# Varying an antibody Fv against a cold shock domain protein

The starting design is an antibody Fv modelled against a cold shock domain-containing protein from Gammaproteobacteria. All structures and binding outcomes here come from computation, not measurement.

Target sequence: MEDPEYYKGIINTYNHLKGFGFIRREKGKDVFFFFEDFIERNANITIGDTVKFIIEKKPKGPRAFKIEVVSGIDQH

Starting design: VH: QVQLVQSGAEVKKPGASVKVSCKAFGYTFTAYYMHWVRQAPGQGLEWVGWIFVINGFTNYAQKFQGRVTMTRDTSISTAYMELSRLRSDDTAVYYCARENPEGRELDIWGQGTMVTVSS VL: DIQMTQSPSSVSASVGDRVTIACRASESIDDDLNWYQQRPGKAPQLLIYAASNLHSGVPSRFSGSGSGTDFTLTINSLQPEDFATYYCQQSYDNLYTFGGGTKLEIK

Backbone model:
Amino acid sequence: MEDPEYYKGIINTYNHLKGFGFIRREKGKDVFFFFEDFIERNANITIGDTVKFIIEKKPKGPRAFKIEVVSGIDQH
Amino acid sequence: QVQLVQSGAEVKKPGASVKVSCKAFGYTFTAYYMHWVRQAPGQGLEWVGWIFVINGFTNYAQKFQGRVTMTRDTSISTAYMELSRLRSDDTAVYYCARENPEGRELDIWGQGTMVTVSS
Amino acid sequence: DIQMTQSPSSVSASVGDRVTIACRASESIDDDLNWYQQRPGKAPQLLIYAASNLHSGVPSRFSGSGSGTDFTLTINSLQPEDFATYYCQQSYDNLYTFGGGTKLEIK
Repeated sequence: MEDPEYYKGIINTYNHLKGFGFIRREKGKDVFFFFEDFIERNANITIGDTVKFIIEKKPKGPRAFKIEVVSGIDQH
Repeated sequence: QVQLVQSGAEVKKPGASVKVSCKAFGYTFTAYYMHWVRQAPGQGLEWVGWIFVINGFTNYAQKFQGRVTMTRDTSISTAYMELSRLRSDDTAVYYCARENPEGRELDIWGQGTMVTVSS
Repeated sequence: DIQMTQSPSSVSASVGDRVTIACRASESIDDDLNWYQQRPGKAPQLLIYAASNLHSGVPSRFSGSGSGTDFTLTINSLQPEDFATYYCQQSYDNLYTFGGGTKLEIK
């Protein structure tokens, strides 16, 4: 098992009713996540936040895990 | 109904700056990325960069890094591209184009703004 | 940085012909390739997204195929309005590189 590679990305979309969204990464398809994939319980999921995460390849495409908001990277 | 309307043609001297505007109509401006793409006379399309309208975060082609600034004013649904230290090879039509954040295609394009840089 | 190479740079054809335009990426981009049509004096218009999906309102005579590095756009039974320049564009990374374009001219 290789060490997990962390990626950075921007939360593009979030469906608050169904609890899922997508993260735009530097390279590759947007990465799917559920609200429970954040490390922090009850994280405040905000479209436009920069996050770091690990990726697992799934049959339906890549999925993000261990998601954390990256402090000090806000653009506004 | 959905459309992007750009500012008028500009004539500039080398070393000046230009700021092109792109006003969005008929959709939720903050829900999309806005791209800028240029085309020199008789040439192909060249990607300049994008801005994520909701947070103002940008990403520029390396060629333009340090000379281009993309901004937006959400109160008037308008995106801007400013290009500084103009040179003659910056002469081009500059397009704005909308990207759906669920996909990555550029589905709505502005009419283009001609920027002429003459020495 | 992903480079996109289109071929041919131009093609002459007649109304009713079948034309195939190629686009090659310098590295795998999965199916993240878009095709645009640009008529003379007009802004580009989206034609195909994600390699093979026709954009709303695009005639069925247009089709796209490919994944990885090799992609094609096919126009079956050319119509007069199809004489334009066609561009591929990768949307795999945040740099959105276009191909050099293919000008389709009336023979």

Binder residues carry the prefix H: for the heavy chain or L: for the light chain, and unprefixed residues belong to the target. Numbering is sequential along each chain and follows no antibody scheme.

CDR-H1 and CDR-H2 cover a patch formed by Ile10, Asn12, Ile47 and Gly48, largely with aromatic and aliphatic side chains. The light chain meets the loop from Glu26 to Lys29, setting acidic residues against its lysines. Between these regions lies Arg24, surrounded by H:Tyr33, H:Glu99, H:Arg104 and L:Tyr96.

Each variant is made from, and compared with, the best design so far, called the parent. Replacements are carried forward only when their variant outranks it.

## 1. H:P101K

H:Pro101 in CDR-H3 rests against Thr13 and hydrogen-bonds to Asn12 through its backbone. As far as binding the target goes, H:P101K is predicted to be beneficial, and this variant becomes the parent.

The lysine only grazes Thr13, so direct contacts do not explain the gain. Removing the proline ring may let the loop settle more comfortably.

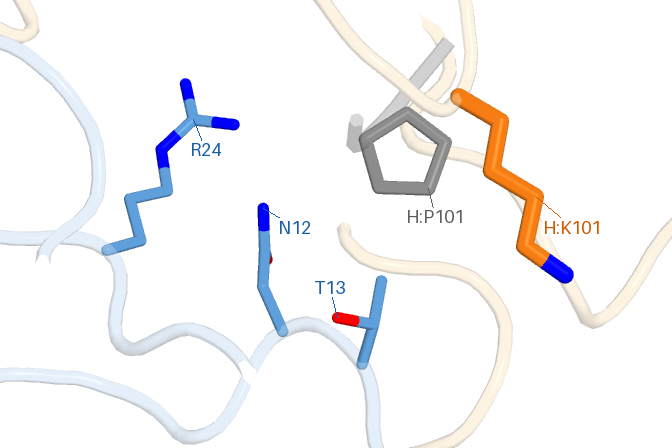
H:P101K is shown near Asn12, Thr13 and Arg24, with the old side chain gray, the new one orange and target residues blue. Dashes in these pictures mark polar contacts in a single prediction; a bond that most other predictions lack is treated as absent in the text.

## 2. H:R104N

H:Arg104 in CDR-H3 lies against Arg24, despite their like charges, and hydrogen-bonds to the Arg25 backbone. With H:R104N, predicted affinity falls sharply relative to the parent.

The variant cannot be placed reliably on the target, so its contacts are unknown. Asparagine is polar, but may lack the reach and broad, flat surface that let arginine lie along Arg24.

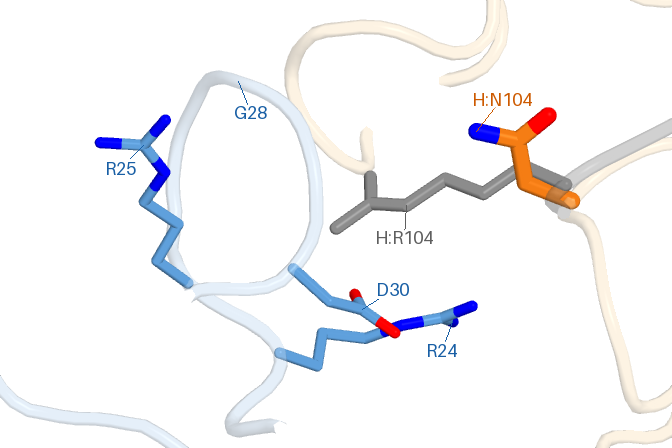
H:R104N is shown with target residues Arg24, Arg25, Gly28 and Asp30.

## 3. L:D32F

L:Asp32 in CDR-L1 forms a salt bridge with Lys29. The L:D32F variant is predicted to be a weaker binder than the parent.

Phenylalanine touches Gly28 and Lys29, but the salt bridge disappears, as does the neighboring one from L:Asp31. Nonpolar contact seems a poor exchange for charge pairing at this lysine.

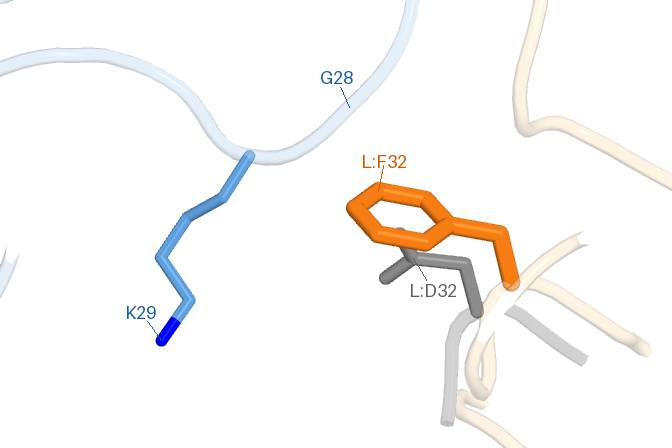
L:D32F is shown beside target residues Gly28 and Lys29.

## 4. H:I54Y and L:Y92N

H:Ile54 in CDR-H2 touches Ile47, while L:Tyr92 in CDR-L3 lies over Lys27 and Gly28 and shares a backbone hydrogen bond with the latter. Together, H:I54Y and L:Y92N produce much looser predicted binding than the parent shows.

H:Tyr54 still meets Ile47, but H:Phe52 loses Ile10 and Gly48, and H:Asn55 loses its bond to Gly48. L:Asn92 keeps the backbone bond and the Lys27 contact, yet no longer covers Gly28. Extra bulk may displace CDR-H2 while a smaller side chain thins the CDR-L3 contact, but the effects cannot be separated.

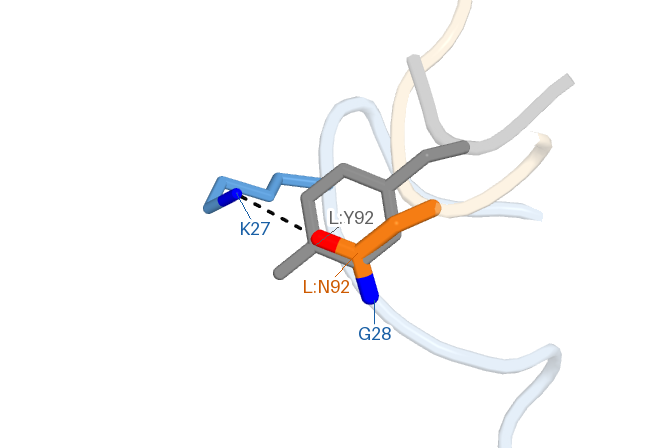
L:Y92N is shown beside target residues Lys27 and Gly28.

## 5. L:D93E

L:Asp93 in CDR-L3 sits against Lys27. The L:D93E variant is predicted to bind the target better and becomes the parent.

Glutamate makes the same contact, with no new salt bridge. Its extra methylene may position the negative charge more favorably near the lysine, though the contacts do not establish this.

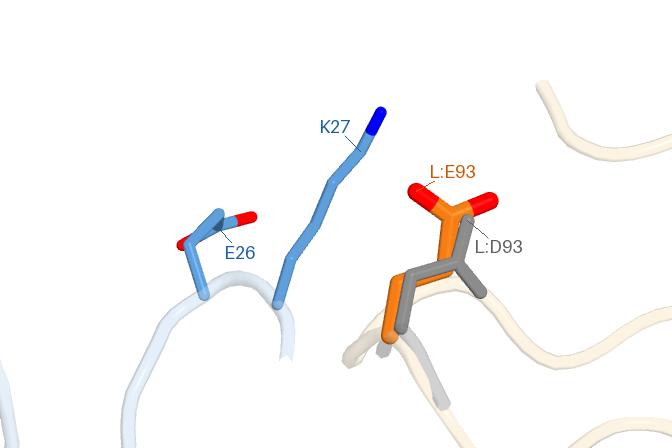
L:D93E is shown beside target residues Glu26 and Lys27.

## 6. H:G103S

H:Gly103 in CDR-H3 has no consistent contact with the target. The H:G103S variant's computed affinity increases, and the replacement is kept.

Serine makes no lasting contact either, but H:Lys101 now touches Asn12 and hydrogen-bonds to its backbone, and H:Trp50 reaches Arg24. The effect is probably indirect: serine allows fewer backbone conformations than glycine and may steady the loop in a useful shape.

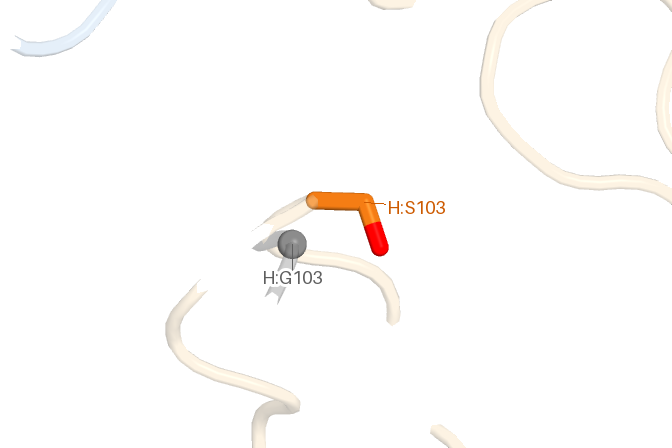
H:G103S is shown with no target residue near enough to draw.

## 7. H:Y33F and H:F52Y

H:Tyr33 in CDR-H1 hydrogen-bonds to Asn12 and touches both it and Arg24. H:Phe52 in CDR-H2 covers Ile10, Ile47 and Gly48. For binding, H:Y33F with H:F52Y is predicted to be detrimental.

H:Phe33 loses Asn12, H:Tyr52 loses Ile47, and Arg24 parts from H:Trp50 and L:Tyr96. The pair removes a hydroxyl that has a polar partner and adds one beside a hydrophobic patch, so either change could be responsible.

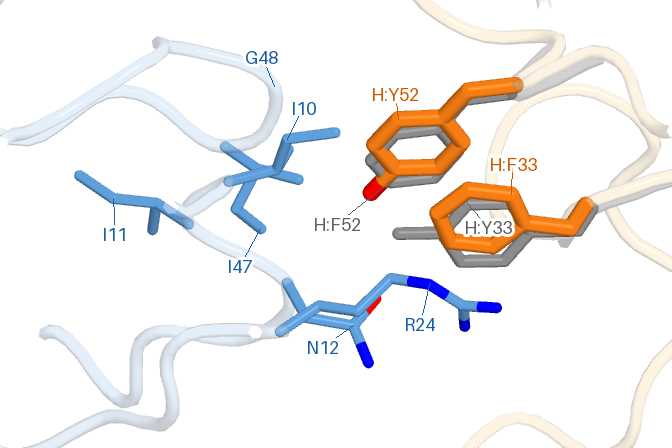
H:Y33F and H:F52Y are shown among target residues including Ile10, Asn12, Arg24 and Ile47.

## 8. H:I54N and L:Y92F

In the parent, H:Ile54 meets Ile47 and L:Tyr92 covers Lys27 and Gly28. With H:I54N and L:Y92F, modelled affinity decreases.

L:Phe92 preserves the tyrosine's contacts, whereas H:Asn54 only brushes Ile47 and Gly48. H:Lys101 also leaves Asn12, and L:Asn94 no longer rests against Glu26. Lost hydrophobic contact with Ile47 is a plausible cause, although this pair alone cannot prove it.

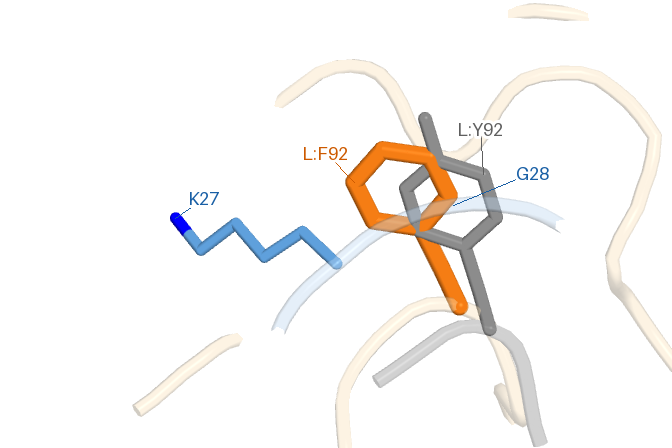
L:Y92F is shown beside target residues Lys27 and Gly28.

## 9. H:R104I

In the current parent, H:Arg104 lies against Arg24, hydrogen-bonds to the Gly28 backbone and forms a salt bridge with Asp30. The H:R104I variant is predicted to be a far weaker binder.

As with asparagine, no dependable binding arrangement emerges. Isoleucine's branched, nonpolar side chain can supply neither polar interaction, which probably contributes to the drop.

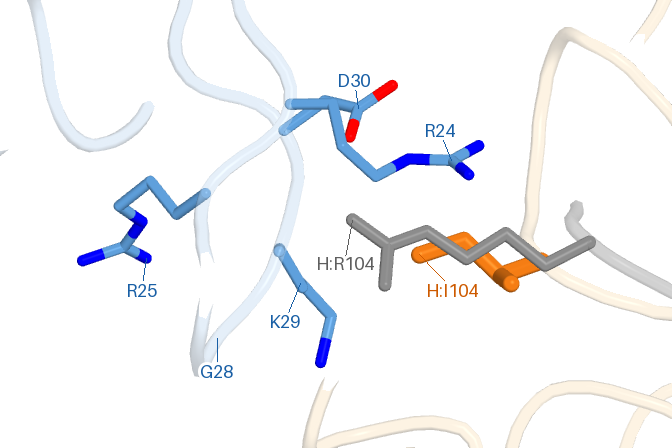
H:R104I is shown among target residues including Arg24, Gly28 and Asp30.

## 10. H:R104H and L:E93S

H:Arg104 spans Arg24, Gly28 and Asp30, and L:Glu93 touches Lys27. H:R104H with L:E93S produces roughly equivalent predicted binding, so the parent stays.

Histidine lies against Arg24 and Asp30 and hydrogen-bonds to Asp30, while serine still touches Lys27. Elsewhere H:Phe57 gains Gln75, H:Lys101 gains Thr13 and L:Ile2 gains Lys27, but H:Trp50 leaves Arg24. A flat ring that donates hydrogen bonds may do much of arginine's job, although the two replacements could also offset each other.

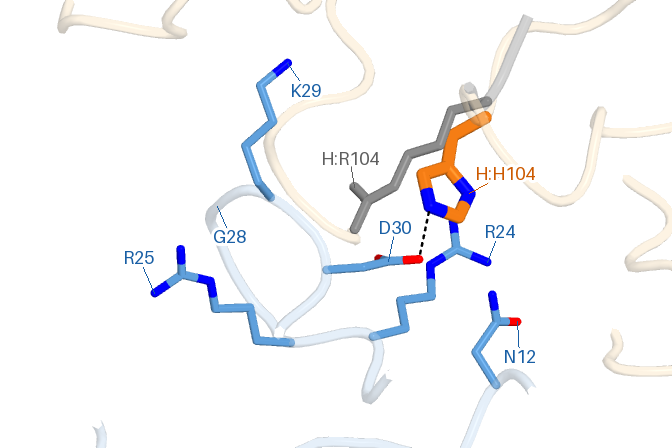
H:R104H is shown among target residues including Arg24, Gly28 and Asp30.

## 11. L:Y92F

L:Tyr92, which covers Lys27 and Gly28, now changes alone. The L:Y92F variant is expected to bind about as well as the parent and is not carried forward.

The ring contacts and backbone bond to Gly28 persist, though H:Trp50 loses Arg24. The hydroxyl appears dispensable, which points to H:I54N as the likely liability in variant 8.

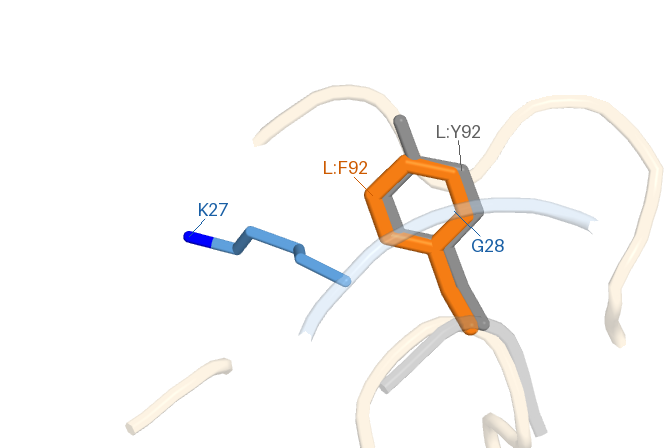
L:Y92F is shown next to target residues Lys27 and Gly28.

## 12. L:N94S

L:Asn94 in CDR-L3 hydrogen-bonds to Arg24 and rests against Glu26, pairing with it backbone to backbone. The L:N94S variant's predicted affinity is essentially maintained, and the parent is unchanged.

Serine keeps the Glu26 contacts but not the bond to Arg24, which also loses packing from H:Trp50 and H:Arg104. L:Asp30 gains contact with Lys29. The position may be tolerant because its backbone bond needs no particular side chain.

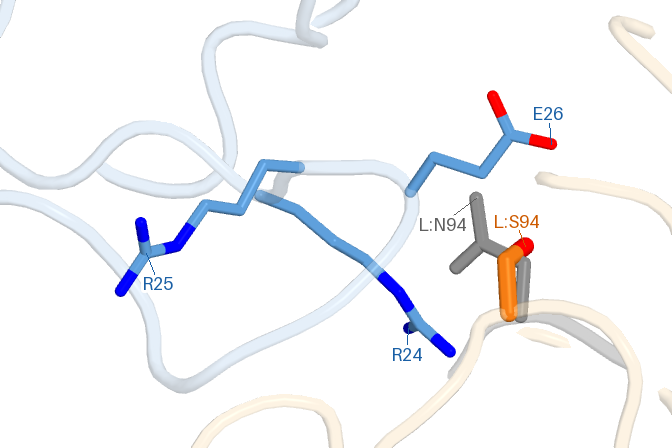
L:N94S is shown with target residues Arg24, Arg25 and Glu26.

## 13. H:E99A

H:Glu99 in CDR-H3 forms a salt bridge with Arg24. For target binding, H:E99A is predicted to be strongly detrimental.

Alanine makes no consistent contact, and Arg24 also loses H:Trp50 and its hydrogen bond from L:Tyr96. The glutamate probably both balances the charge of this enclosed arginine and orients it toward its other partners.

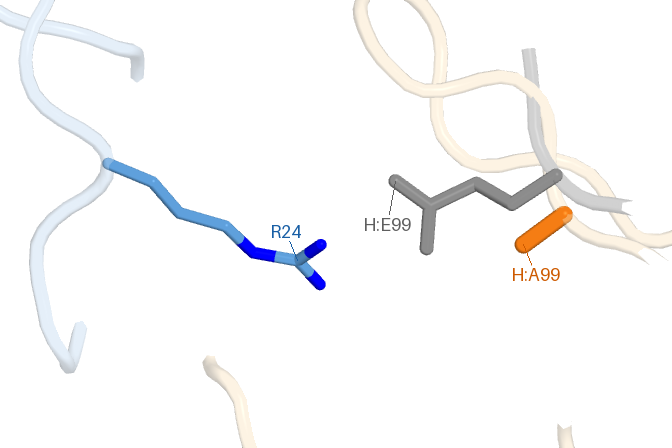
H:E99A is shown beside target residue Arg24.

## 14. H:F52Y and H:K101S

H:Phe52 covers Ile10, Ile47 and Gly48, while H:Lys101 touches Asn12 and bonds to its backbone. With H:F52Y and H:K101S, computed affinity drops far below the parent's.

H:Tyr52 again misses Ile47, H:Ser101 has no stable hold on the target, and H:Trp50 leaves Arg24. The repeated loss of Ile47 suggests that tyrosine fits this patch poorly, but neither replacement is tested alone.

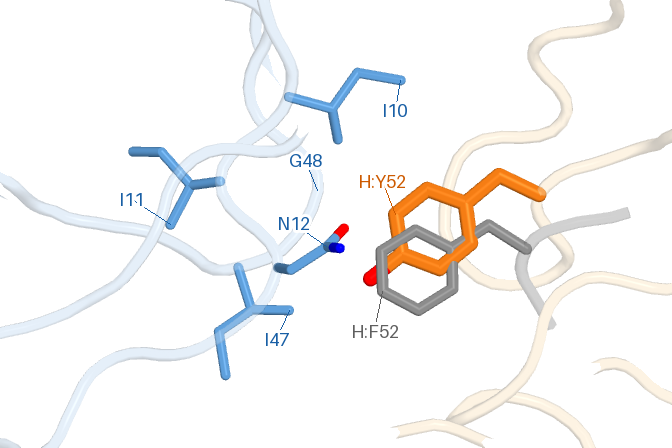
H:F52Y is shown among target residues including Ile10, Ile47 and Gly48.

## 15. H:Y33W and H:F57L

H:Tyr33 contacts Asn12 and Arg24, and H:Phe57 in CDR-H2 touches Ile10. The variant with H:Y33W and H:F57L is predicted to be a stronger binder than the parent and takes its place.

Tryptophan keeps the Asn12 hydrogen bond and Arg24 contact while extending to Ile10, which leucine also touches. H:Phe52 gains Asn12, and H:Lys101 exchanges packing against Asn12 for a further hydrogen bond to it and contact with Thr13. H:Trp50 no longer leans on Arg24, nor L:Asn94 on Glu26. The larger indole and smaller leucine may fit around Ile10 better together, so credit belongs to the pair.

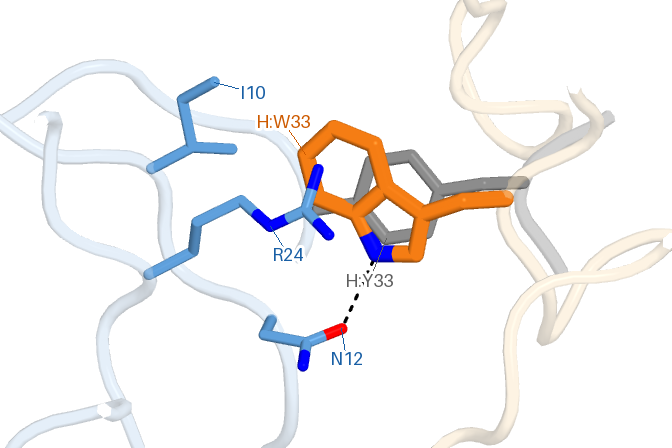
H:Y33W is shown with target residues Ile10, Asn12 and Arg24.

## 16. H:F52S

H:Phe52 now touches Ile10, Asn12, Ile47 and Gly48. Compared with the parent, H:F52S produces much looser modelled binding.

Serine holds none of these contacts, and the hydrogen bonds from H:Trp33 and H:Lys101 to Asn12 vanish too. Removing the ring probably leaves a gap over the hydrophobic patch and unsettles the polar contacts beside it.

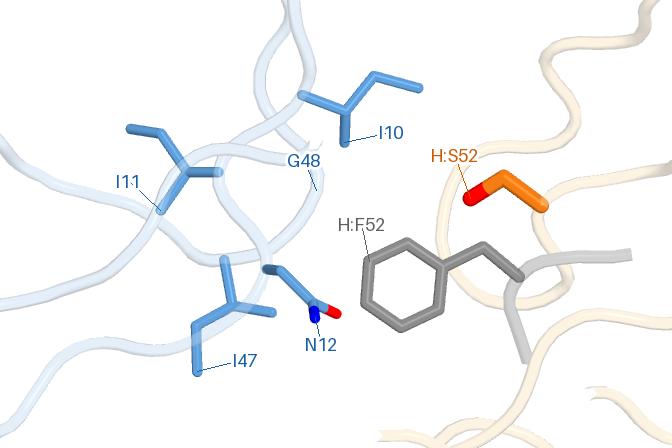
H:F52S is shown among target residues including Ile10, Asn12, Ile47 and Gly48.

## 17. H:R104L

In this parent, H:Arg104 lies along Arg24 and bonds to the Gly28 backbone. The H:R104L variant is predicted to bind the target far worse.

Leucine still touches Arg24 but cannot make the hydrogen bond. H:Lys101 loses Thr13 and the Asn12 backbone, and L:Asn94 loses its bond to Arg24. Taken with asparagine, isoleucine and histidine, this suggests that the position needs reach, a flat surface and hydrogen bonding in combination.

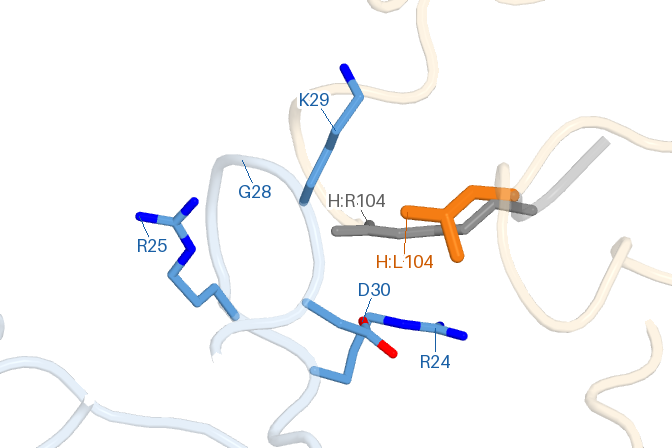
H:R104L is shown among target residues including Arg24, Gly28 and Asp30.

## 18. L:N94D

L:Asn94 now touches Arg24 and hydrogen-bonds to it and to the backbones of Arg25 and Glu26. The L:N94D variant's predicted affinity is about level with the parent's, so asparagine stays.

Aspartate forms a salt bridge with Arg24 and rests against Glu26, keeping that backbone bond. The bond to Arg25 is lost, as is H:Phe52's contact with Asn12. The gains and losses may cancel, particularly since H:Glu99 already pairs with Arg24.

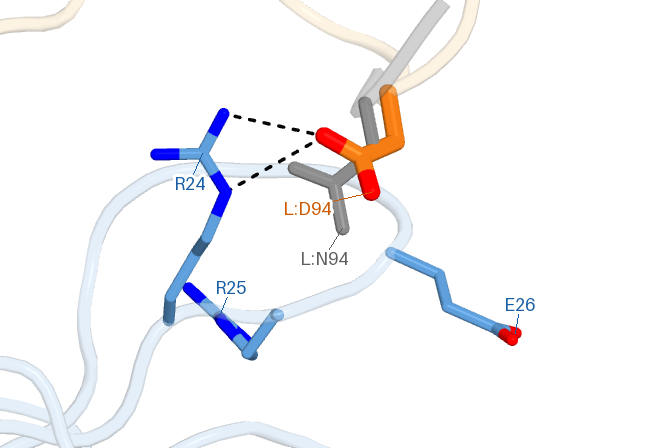
L:N94D is shown with target residues Arg24, Arg25 and Glu26.

## The resulting design

The best design overall is variant 15, which carries H:Y33W, H:F57L, H:P101K, H:G103S and L:D93E. Its predicted binding is far better than the starting design's, and its interface is modelled with confidence.

Final design: VH: QVQLVQSGAEVKKPGASVKVSCKAFGYTFTAYWMHWVRQAPGQGLEWVGWIFVINGLTNYAQKFQGRVTMTRDTSISTAYMELSRLRSDDTAVYYCARENKESRELDIWGQGTMVTVSS VL: DIQMTQSPSSVSASVGDRVTIACRASESIDDDLNWYQQRPGKAPQLLIYAASNLHSGVPSRFSGSGSGTDFTLTINSLQPEDFATYYCQQSYENLYTFGGGTKLEIK

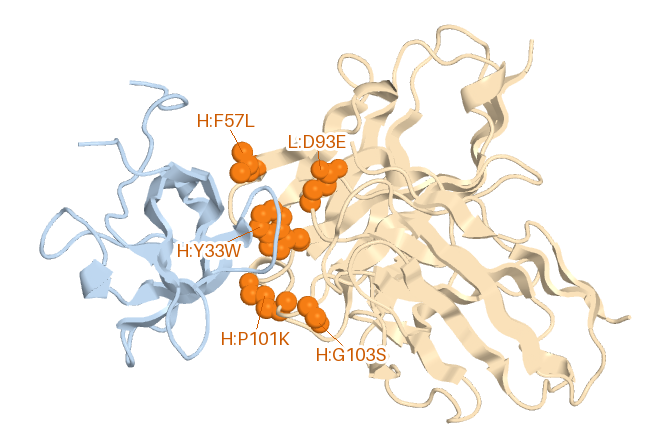
The whole final complex is shown with the target pale blue, the binder pale orange and side chains that differ from the start as orange spheres.

## What this target wants from a binder

Around Arg24, the predictions favor an acidic partner at H:99 and a flat, far-reaching hydrogen-bond donor at H:104. Arginine serves there, and histidine may, though it appears only in a paired variant. Alanine at H:99 and asparagine, isoleucine or leucine at H:104 are strongly disfavored.

Over Ile10 and Ile47, they favor close hydrophobic packing: phenylalanine at H:52, isoleucine at H:54, and tryptophan at H:33 together with leucine at H:57, preserving the hydrogen bond from H:33 to Asn12. Serine at H:52 is best avoided, and paired variants also argue against tyrosine there and against tyrosine or asparagine at H:54. Lysine at H:101 and serine at H:103 are preferred, possibly for the shape they give CDR-H3.

Along the loop bearing Lys27 and Lys29, the predictions favor an acidic light-chain surface, with glutamate at L:93 and aspartate, not phenylalanine, at L:32. Positions that bond through their backbones allow more freedom: L:92 accepts tyrosine or phenylalanine, and L:94 accepts asparagine, serine or aspartate.